The starting design is a nanobody that rests its CDR1 and CDR2 loops against a putative phage cell wall peptidase of the NlpC/P60 family, from an unclassified Methylibium.

Target sequence: MNRAQVVAAARGWIGTPYQHQQRLKGVAVDCAGLVIGVARELGIVPPEMDVTGYLRLPDGASLIAYCDQFMTRVPLIEAMPGDVPVVCHPRSPRRHAAHMGIFGDYPGGLSLIHANGTKVVEHRFDEDTRSRTLQVYRMPGVE

Starting design: QVQLQESGGGLVQPGGSLRLSCAASGTIFGLARLGWYRQAPGKERELVASINFAGNTEYAESVEGRFTISRDNVKNTLYLQMNSLKPEDTAMYYCRDLVQGSWGQGTQVTVSS

A model of the two together, with the target as the first chain:
Amino acid sequence: MNRAQVVAAARGWIGTPYQHQQRLKGVAVDCAGLVIGVARELGIVPPEMDVTGYLRLPDGASLIAYCDQFMTRVPLIEAMPGDVPVVCHPRSPRRHAAHMGIFGDYPGGLSLIHANGTKVVEHRFDEDTRSRTLQVYRMPGVE
Amino acid sequence: QVQLQESGGGLVQPGGSLRLSCAASGTIFGLARLGWYRQAPGKERELVASINFAGNTEYAESVEGRFTISRDNVKNTLYLQMNSLKPEDTAMYYCRDLVQGSWGQGTQVTVSS
């Protein structure tokens, strides 16, 4: 599959209400649930696979450890639409991994598709969010 | 719970090859990292190789270059290709989930003239 297919799938979630530990498109989703839901739509994760185990994602170190099992690390400077950034909260002095999304394409740069605490939205990947990006990942089989 | 079922063991001559399979089922997080262990008579179980969902591998030094671990994420099947087999590879081979620690029942590999 190509990157445009990943971005299109992620954009299909825009407007989905946020709800912790949910991944039902159009009904409710959280930040990890968005990424998992897109991966299932694209066949990266088998549709029958039980994905409920992510409900116990622990602190920030554990989120990166889980992402390392499922995706390949990509340097931020090499990030492309369809890649998955993991970020810390704005006022996190310990810079714990706390959030994730999917990069989209905007004119002149990247956008971020993510669940923002209210719903899935897309906005420009700005300098503040870039400074809080701890790691970027690429899903298996993309490209 | 992760469930694991091995197959593909057997009797083979030194220098021969075998391919082990492990059918796996469970949550995506329980299947995140899978591995092959082996236990020779009178010895403890040892890690042979492991692989995660993204394809990152580890190998024991004694098998590196001869064994290849792989997985099919669509079928949830783990494989071990064993080439250039030696008598010291004779063991019961076990599939294991390295996240929750579940074991398969094992499949016997015997390398003998």

Residues are numbered sequentially along each chain, not by an antibody scheme. In CDR1, the binder's Ile28 lies against the target's hydrophobic Val45, Met49, Val51 and Phe70. In CDR2, Asn52, Phe53 and Ala54 form hydrogen bonds with Gln69, in a target helix. All structures here are computer models, and their binding outcomes are predicted rather than measured.

## Candidate 1: T27H

What is the effect of T27H on binding?

Prediction: Neutral, so the starting sequence remains the working design. Histidine keeps threonine's contact with target Asp50 and also reaches target Thr52, hydrogen bonding to its backbone. Meanwhile binder Ile28 loses touch with target Val45, which may offset the gain.

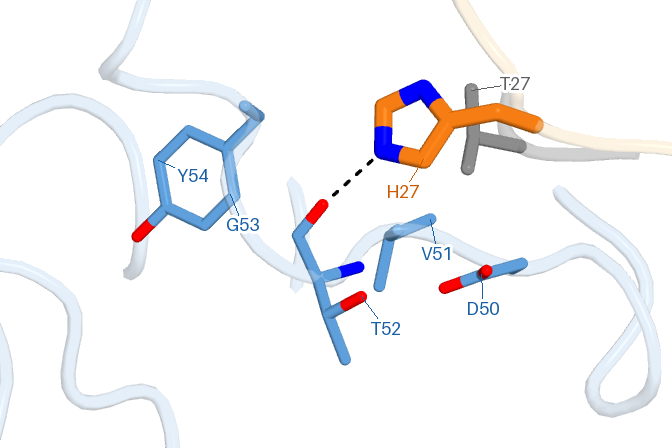
T27H near target Asp50 and Thr52, with the old side chain gray, the new one orange and target residues blue. Here and below, any dashes link polar atoms that lie close in one sampled model; only those that persist from model to model count as bonds in the text.

## Candidate 2: R33N

How would you characterise the outcome of R33N?

Prediction: Greatly impaired binding. Arg33 in CDR1 only grazes target Gln69, yet with asparagine the nanobody cannot be placed reliably. So faint a contact does not explain the loss.

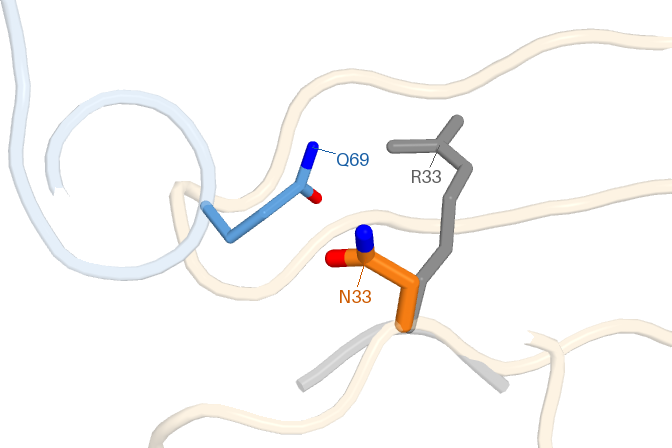
R33N laid onto the working design's pose, beside target Gln69.

## Candidate 3: L31I/N52S

Is L31I/N52S deleterious to binding?

Prediction: Yes, severely, and no dependable pose emerges. Binder Leu31 merely brushes target Met49, whereas Asn52 in CDR2 hydrogen bonds to the target's Gln69 and Asp68 backbone. Serine may be too short to keep those bonds, but either replacement could be responsible.

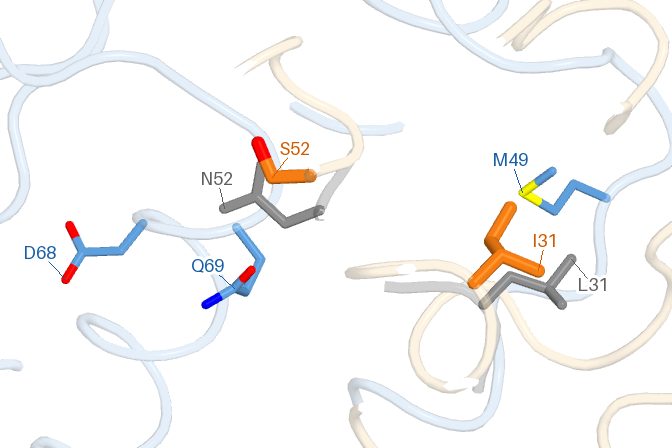
L31I/N52S with target Met49, Asp68 and Gln69.

## Candidate 4: A54N

A54N: keep or toss, binding-wise?

Prediction: Toss; binding worsens. Binder Ala54 forms a backbone hydrogen bond with target Gln69 and nestles against target Phe70 and Met71. With asparagine the placement becomes uncertain, perhaps because a larger, polar group fits poorly against these nonpolar residues.

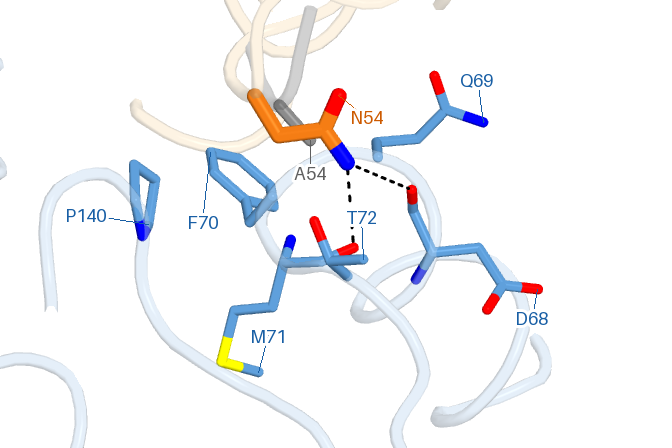
A54N among target Gln69, Phe70, Met71 and Pro140.

## Candidate 5: F53G

Would ordering F53G give me a better binder than I have now?

Prediction: No, a much worse one. Binder Phe53 covers the target's Ile44, Phe70 and Pro140, and bonds backbone to backbone with target Gln69. Glycine removes the ring and makes the loop more flexible, either of which could explain why no convincing complex is found.

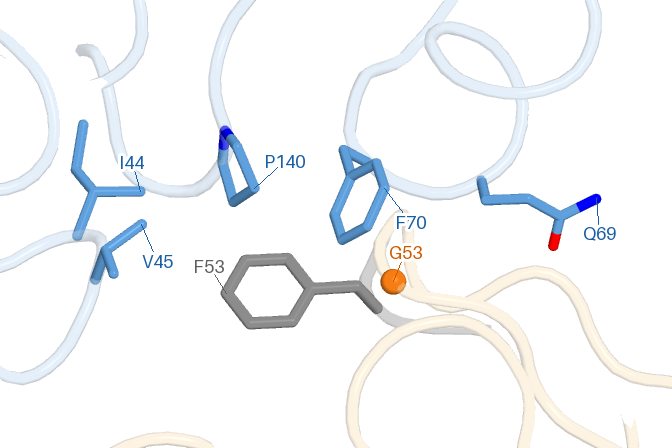
F53G overlaid on the working design's pose, near target Ile44, Phe70 and Pro140.

## Candidate 6: N52Y

In what direction, if any, would N52Y move binding?

Prediction: Sharply downward, leaving the pose unresolved. A bulky tyrosine probably cannot fit where the binder's compact asparagine hydrogen bonds to target Asp68 and Gln69.

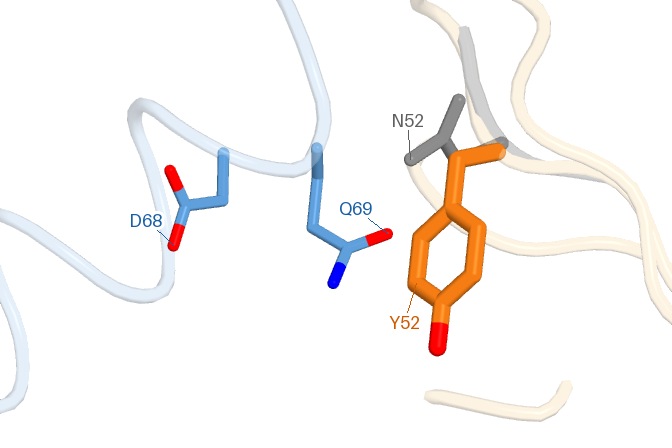
N52Y superimposed on the working design's pose, by target Asp68 and Gln69.

## Candidate 7: N52D

Briefly, what does N52D do to binding?

Prediction: The effect is strongly negative, with no trustworthy placement. Aspartate is about the size of asparagine, but is charged and lacks the amide that can donate a hydrogen bond to the backbone of target Asp68. The position therefore seems to need suitable chemistry as well as size.

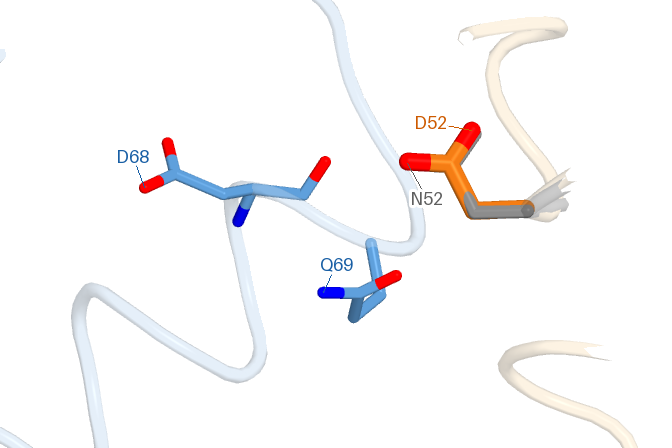
N52D laid onto the working design's pose, by target Asp68 and Gln69.

## Candidate 8: I28L/F53R

What best describes the outcome of I28L/F53R?

Prediction: Badly impaired binding, without a clear pose. Leucine reshapes the binder side chain that meets target Val45, Met49, Val51 and Phe70. Arginine puts a charge where binder Phe53 lies on a nonpolar surface, a plausible mismatch, though the pair's effects cannot be separated.

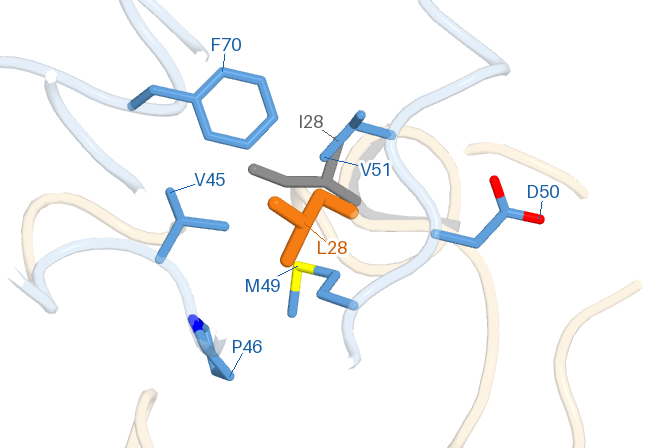
I28L overlaid on the working design's pose, among target Val45, Met49, Val51 and Phe70.

## Candidate 9: G30L/A32G

Is G30L/A32G deleterious to binding?

Prediction: No; it is advantageous, and this becomes the working design. Binder Gly30 has no consistent contact, but leucine there settles against target Val45, Met49, Val51 and Phe70, a patch suited to a branched hydrocarbon. Trimming binder Ala32 to glycine reduces its packing against target Gln69 and Phe70 to a light touch.

The pose also shifts. Binder Ile28 gives up target Val45 and Met49 and leans on target Asp50, which binder Thr27 leaves. Binder Phe29 reaches target Arg56, and binder Arg33 gains a backbone hydrogen bond with target Gln69. Leucine may supply an anchor while glycine makes room for the move, but neither is tested alone.

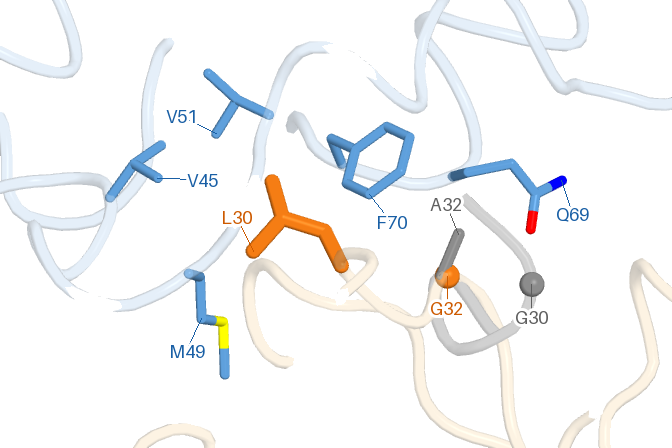
G30L/A32G with the old binder laid onto the new pose, against target Val45, Met49, Val51, Gln69 and Phe70.

## Candidate 10: F53Y

For binding, is F53Y one to keep or toss?

Prediction: Either, as binding is essentially unaffected; the working design retains phenylalanine. Tyrosine preserves the packing against target Phe70 and Pro140 and the backbone bond with target Gln69. Its added hydrogen bond to the backbone of target Ile44 may only repay the cost of taking a hydroxyl out of water.

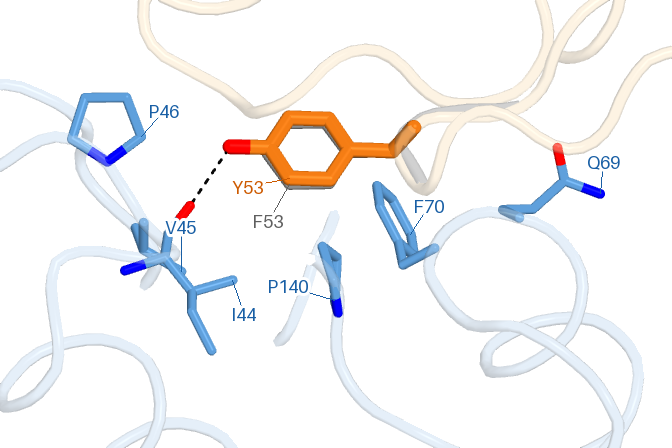
F53Y with target Ile44, Gln69, Phe70 and Pro140.

## Candidate 11: F29Y/G32D

Would I get a better binder by ordering F29Y/G32D?

Prediction: No, a far worse one, with no settled pose. Binder Phe29 rests on target Asp50 and Arg56, while binder Gly32 skims target Gln69 and Phe70. Aspartate may crowd that helix with a charged group, although tyrosine's hydroxyl could also contribute.

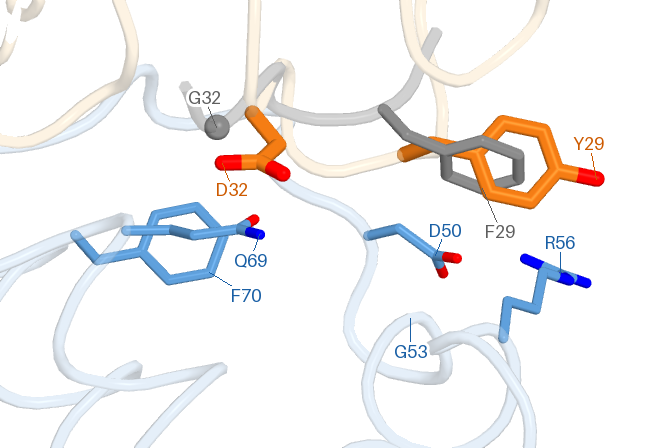
F29Y/G32D with target Asp50, Arg56, Gln69 and Phe70.

## Candidate 12: G32N/N52Y

Which way, if any, does G32N/N52Y move binding?

Prediction: Steeply downward, and the complex becomes uncertain. Binder Asn52 now hydrogen bonds to the backbones of target Asp68 and Met71, and tyrosine removes its amide. Since N52Y alone fares badly in the earlier design, this says little about placing asparagine at binder position 32.

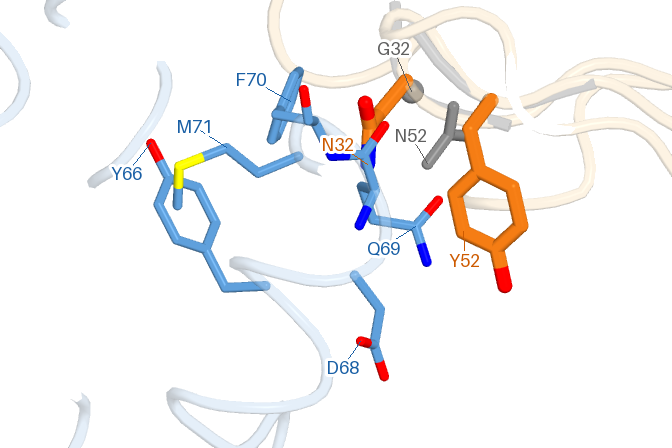
G32N/N52Y superimposed on the working design's pose, near target Asp68, Gln69, Phe70 and Met71.

## Candidate 13: F29R

What is the effect of F29R on binding?

Prediction: Positive, and F29R joins G30L/A32G in the working design. Phenylalanine's packing against target Asp50 and Arg56 gives way to glancing contacts with target Met49, Asp50 and Gly53. These do not account for the gain. A positive charge may suit the neighbourhood of the acidic Asp50, but no salt bridge is seen.

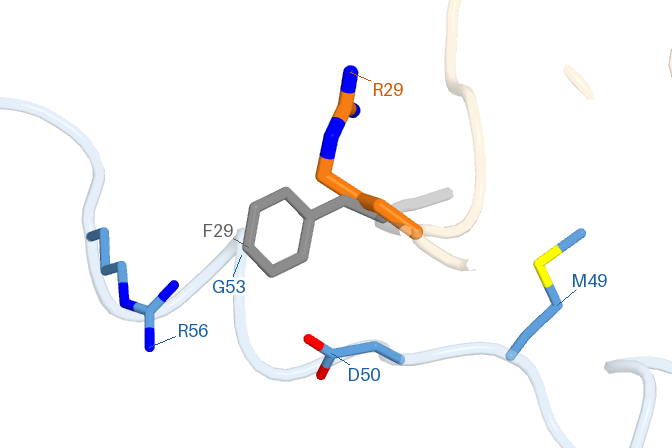
F29R with target Met49, Asp50, Gly53 and Arg56.

## Candidate 14: R33H/A54L

How would you sum up the outcome of R33H/A54L?

Prediction: Heavily impaired binding, with no credible placement. Binder Arg33 has a backbone hydrogen bond with target Gln69, and binder Ala54 now sits against target Met71 and Pro140. Leucine may overfill that space, or histidine may disturb CDR1; both readings fit the earlier single replacements.

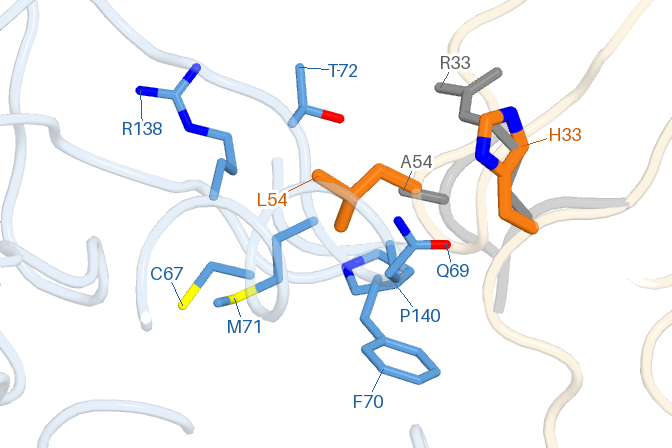
R33H/A54L laid onto the working design's pose, near target Gln69, Met71 and Pro140.

## Candidate 15: I28K/N52V

Does I28K/N52V harm binding?

Prediction: Yes, greatly, and the pose is left in doubt. Binder Ile28 holds target Asp50 through packing and a backbone hydrogen bond, which lysine might unsettle. Valine has no polar side chain to reproduce binder Asn52's bonds to target Asp68 and Met71. Either change could drive the loss.

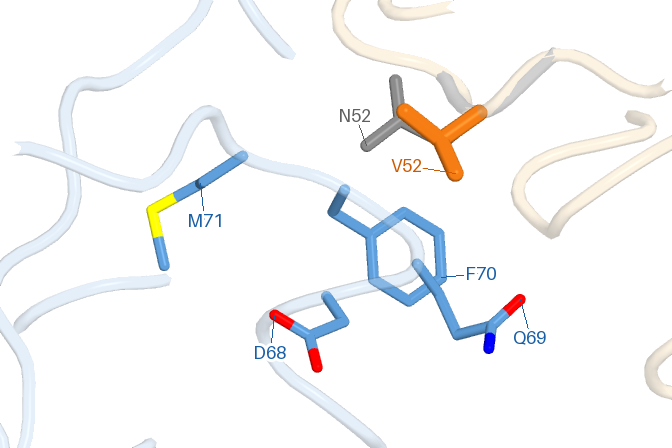
N52V overlaid on the working design's pose, beside target Asp68, Gln69 and Met71.

## Candidate 16: G32S/V99L

G32S/V99L: keep or toss?

Prediction: Toss; binding worsens greatly, and no reliable pose is found. Binder Gly32 passes close to target Gln69 and Phe70, and Val99 in CDR3 presses on that same Gln69. Both replacements add bulk, so either may crowd the helix.

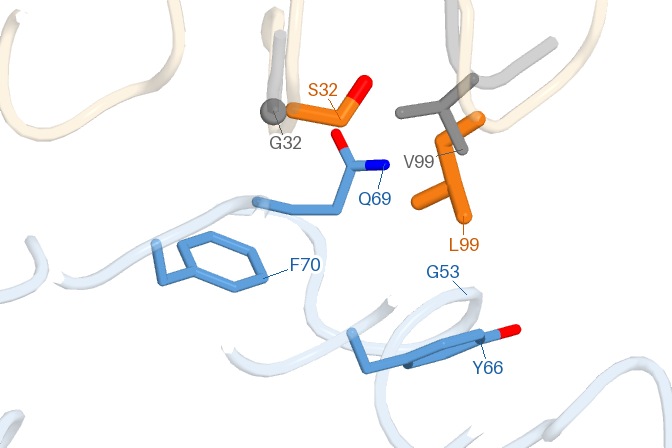
G32S/V99L with target Tyr66, Gln69 and Phe70.

## Candidate 17: G32I/V99I

Would ordering G32I/V99I improve on the binder I have?

Prediction: No, it gives a much worse binder that cannot be placed with confidence. V99I modestly extends the side chain touching target Gln69, while G32I adds a whole branched group beside target Gln69 and Phe70. Crowding at binder position 32 would fit every replacement of Gly32, but each comes with a second change.

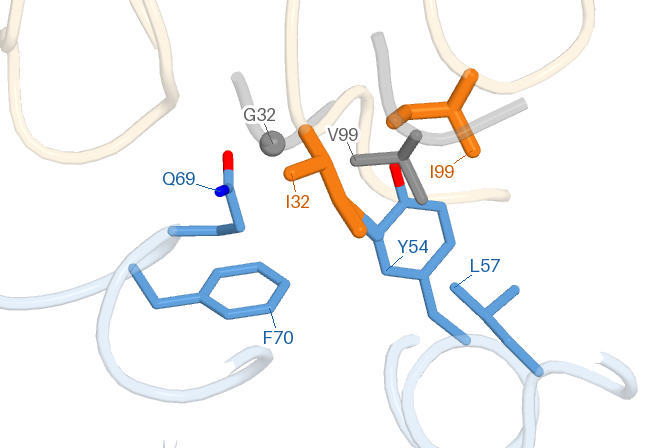
G32I/V99I with target Tyr54, Leu57, Gln69 and Phe70.

## What does this target want from a binder?

The best design overall carries F29R/G30L/A32G. It is predicted to bind far better than the starting design, with moderate confidence in its modelled interface.

Final design: QVQLQESGGGLVQPGGSLRLSCAASGTIRLLGRLGWYRQAPGKERELVASINFAGNTEYAESVEGRFTISRDNVKNTLYLQMNSLKPEDTAMYYCRDLVQGSWGQGTQVTVSS

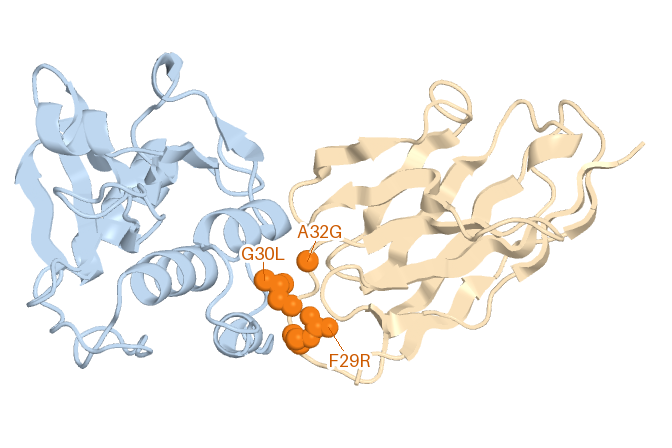
The whole final complex, with the target pale blue, the binder pale orange and side chains that differ from the start as orange spheres.

In CDR1, the predictions favor a hydrophobic Leu30 on the target's Val45, Met49, Val51 and Phe70, paired with a minimal Gly32. They prefer arginine to phenylalanine at binder position 29, despite its faint contacts. Binder Ile28 holds target Asp50, while binder Arg33 and CDR3's Val99 meet target Gln69.

In CDR2, they favor the Asn52 amide for bonding to the target's Asp68 and Met71 backbones, an aromatic ring at position 53 over target Phe70 and Pro140, and a small Ala54 against target Met71 and Pro140. Binder Asn56 adds a hydrogen bond to target Thr72, though its importance is untested.

The predictions argue against replacing the binder's Asn52 or Arg33, removing the ring at position 53, or enlarging Ala54. On the weaker evidence of paired replacements, they also favor leaving position 32 without a side chain once Leu30 is in place.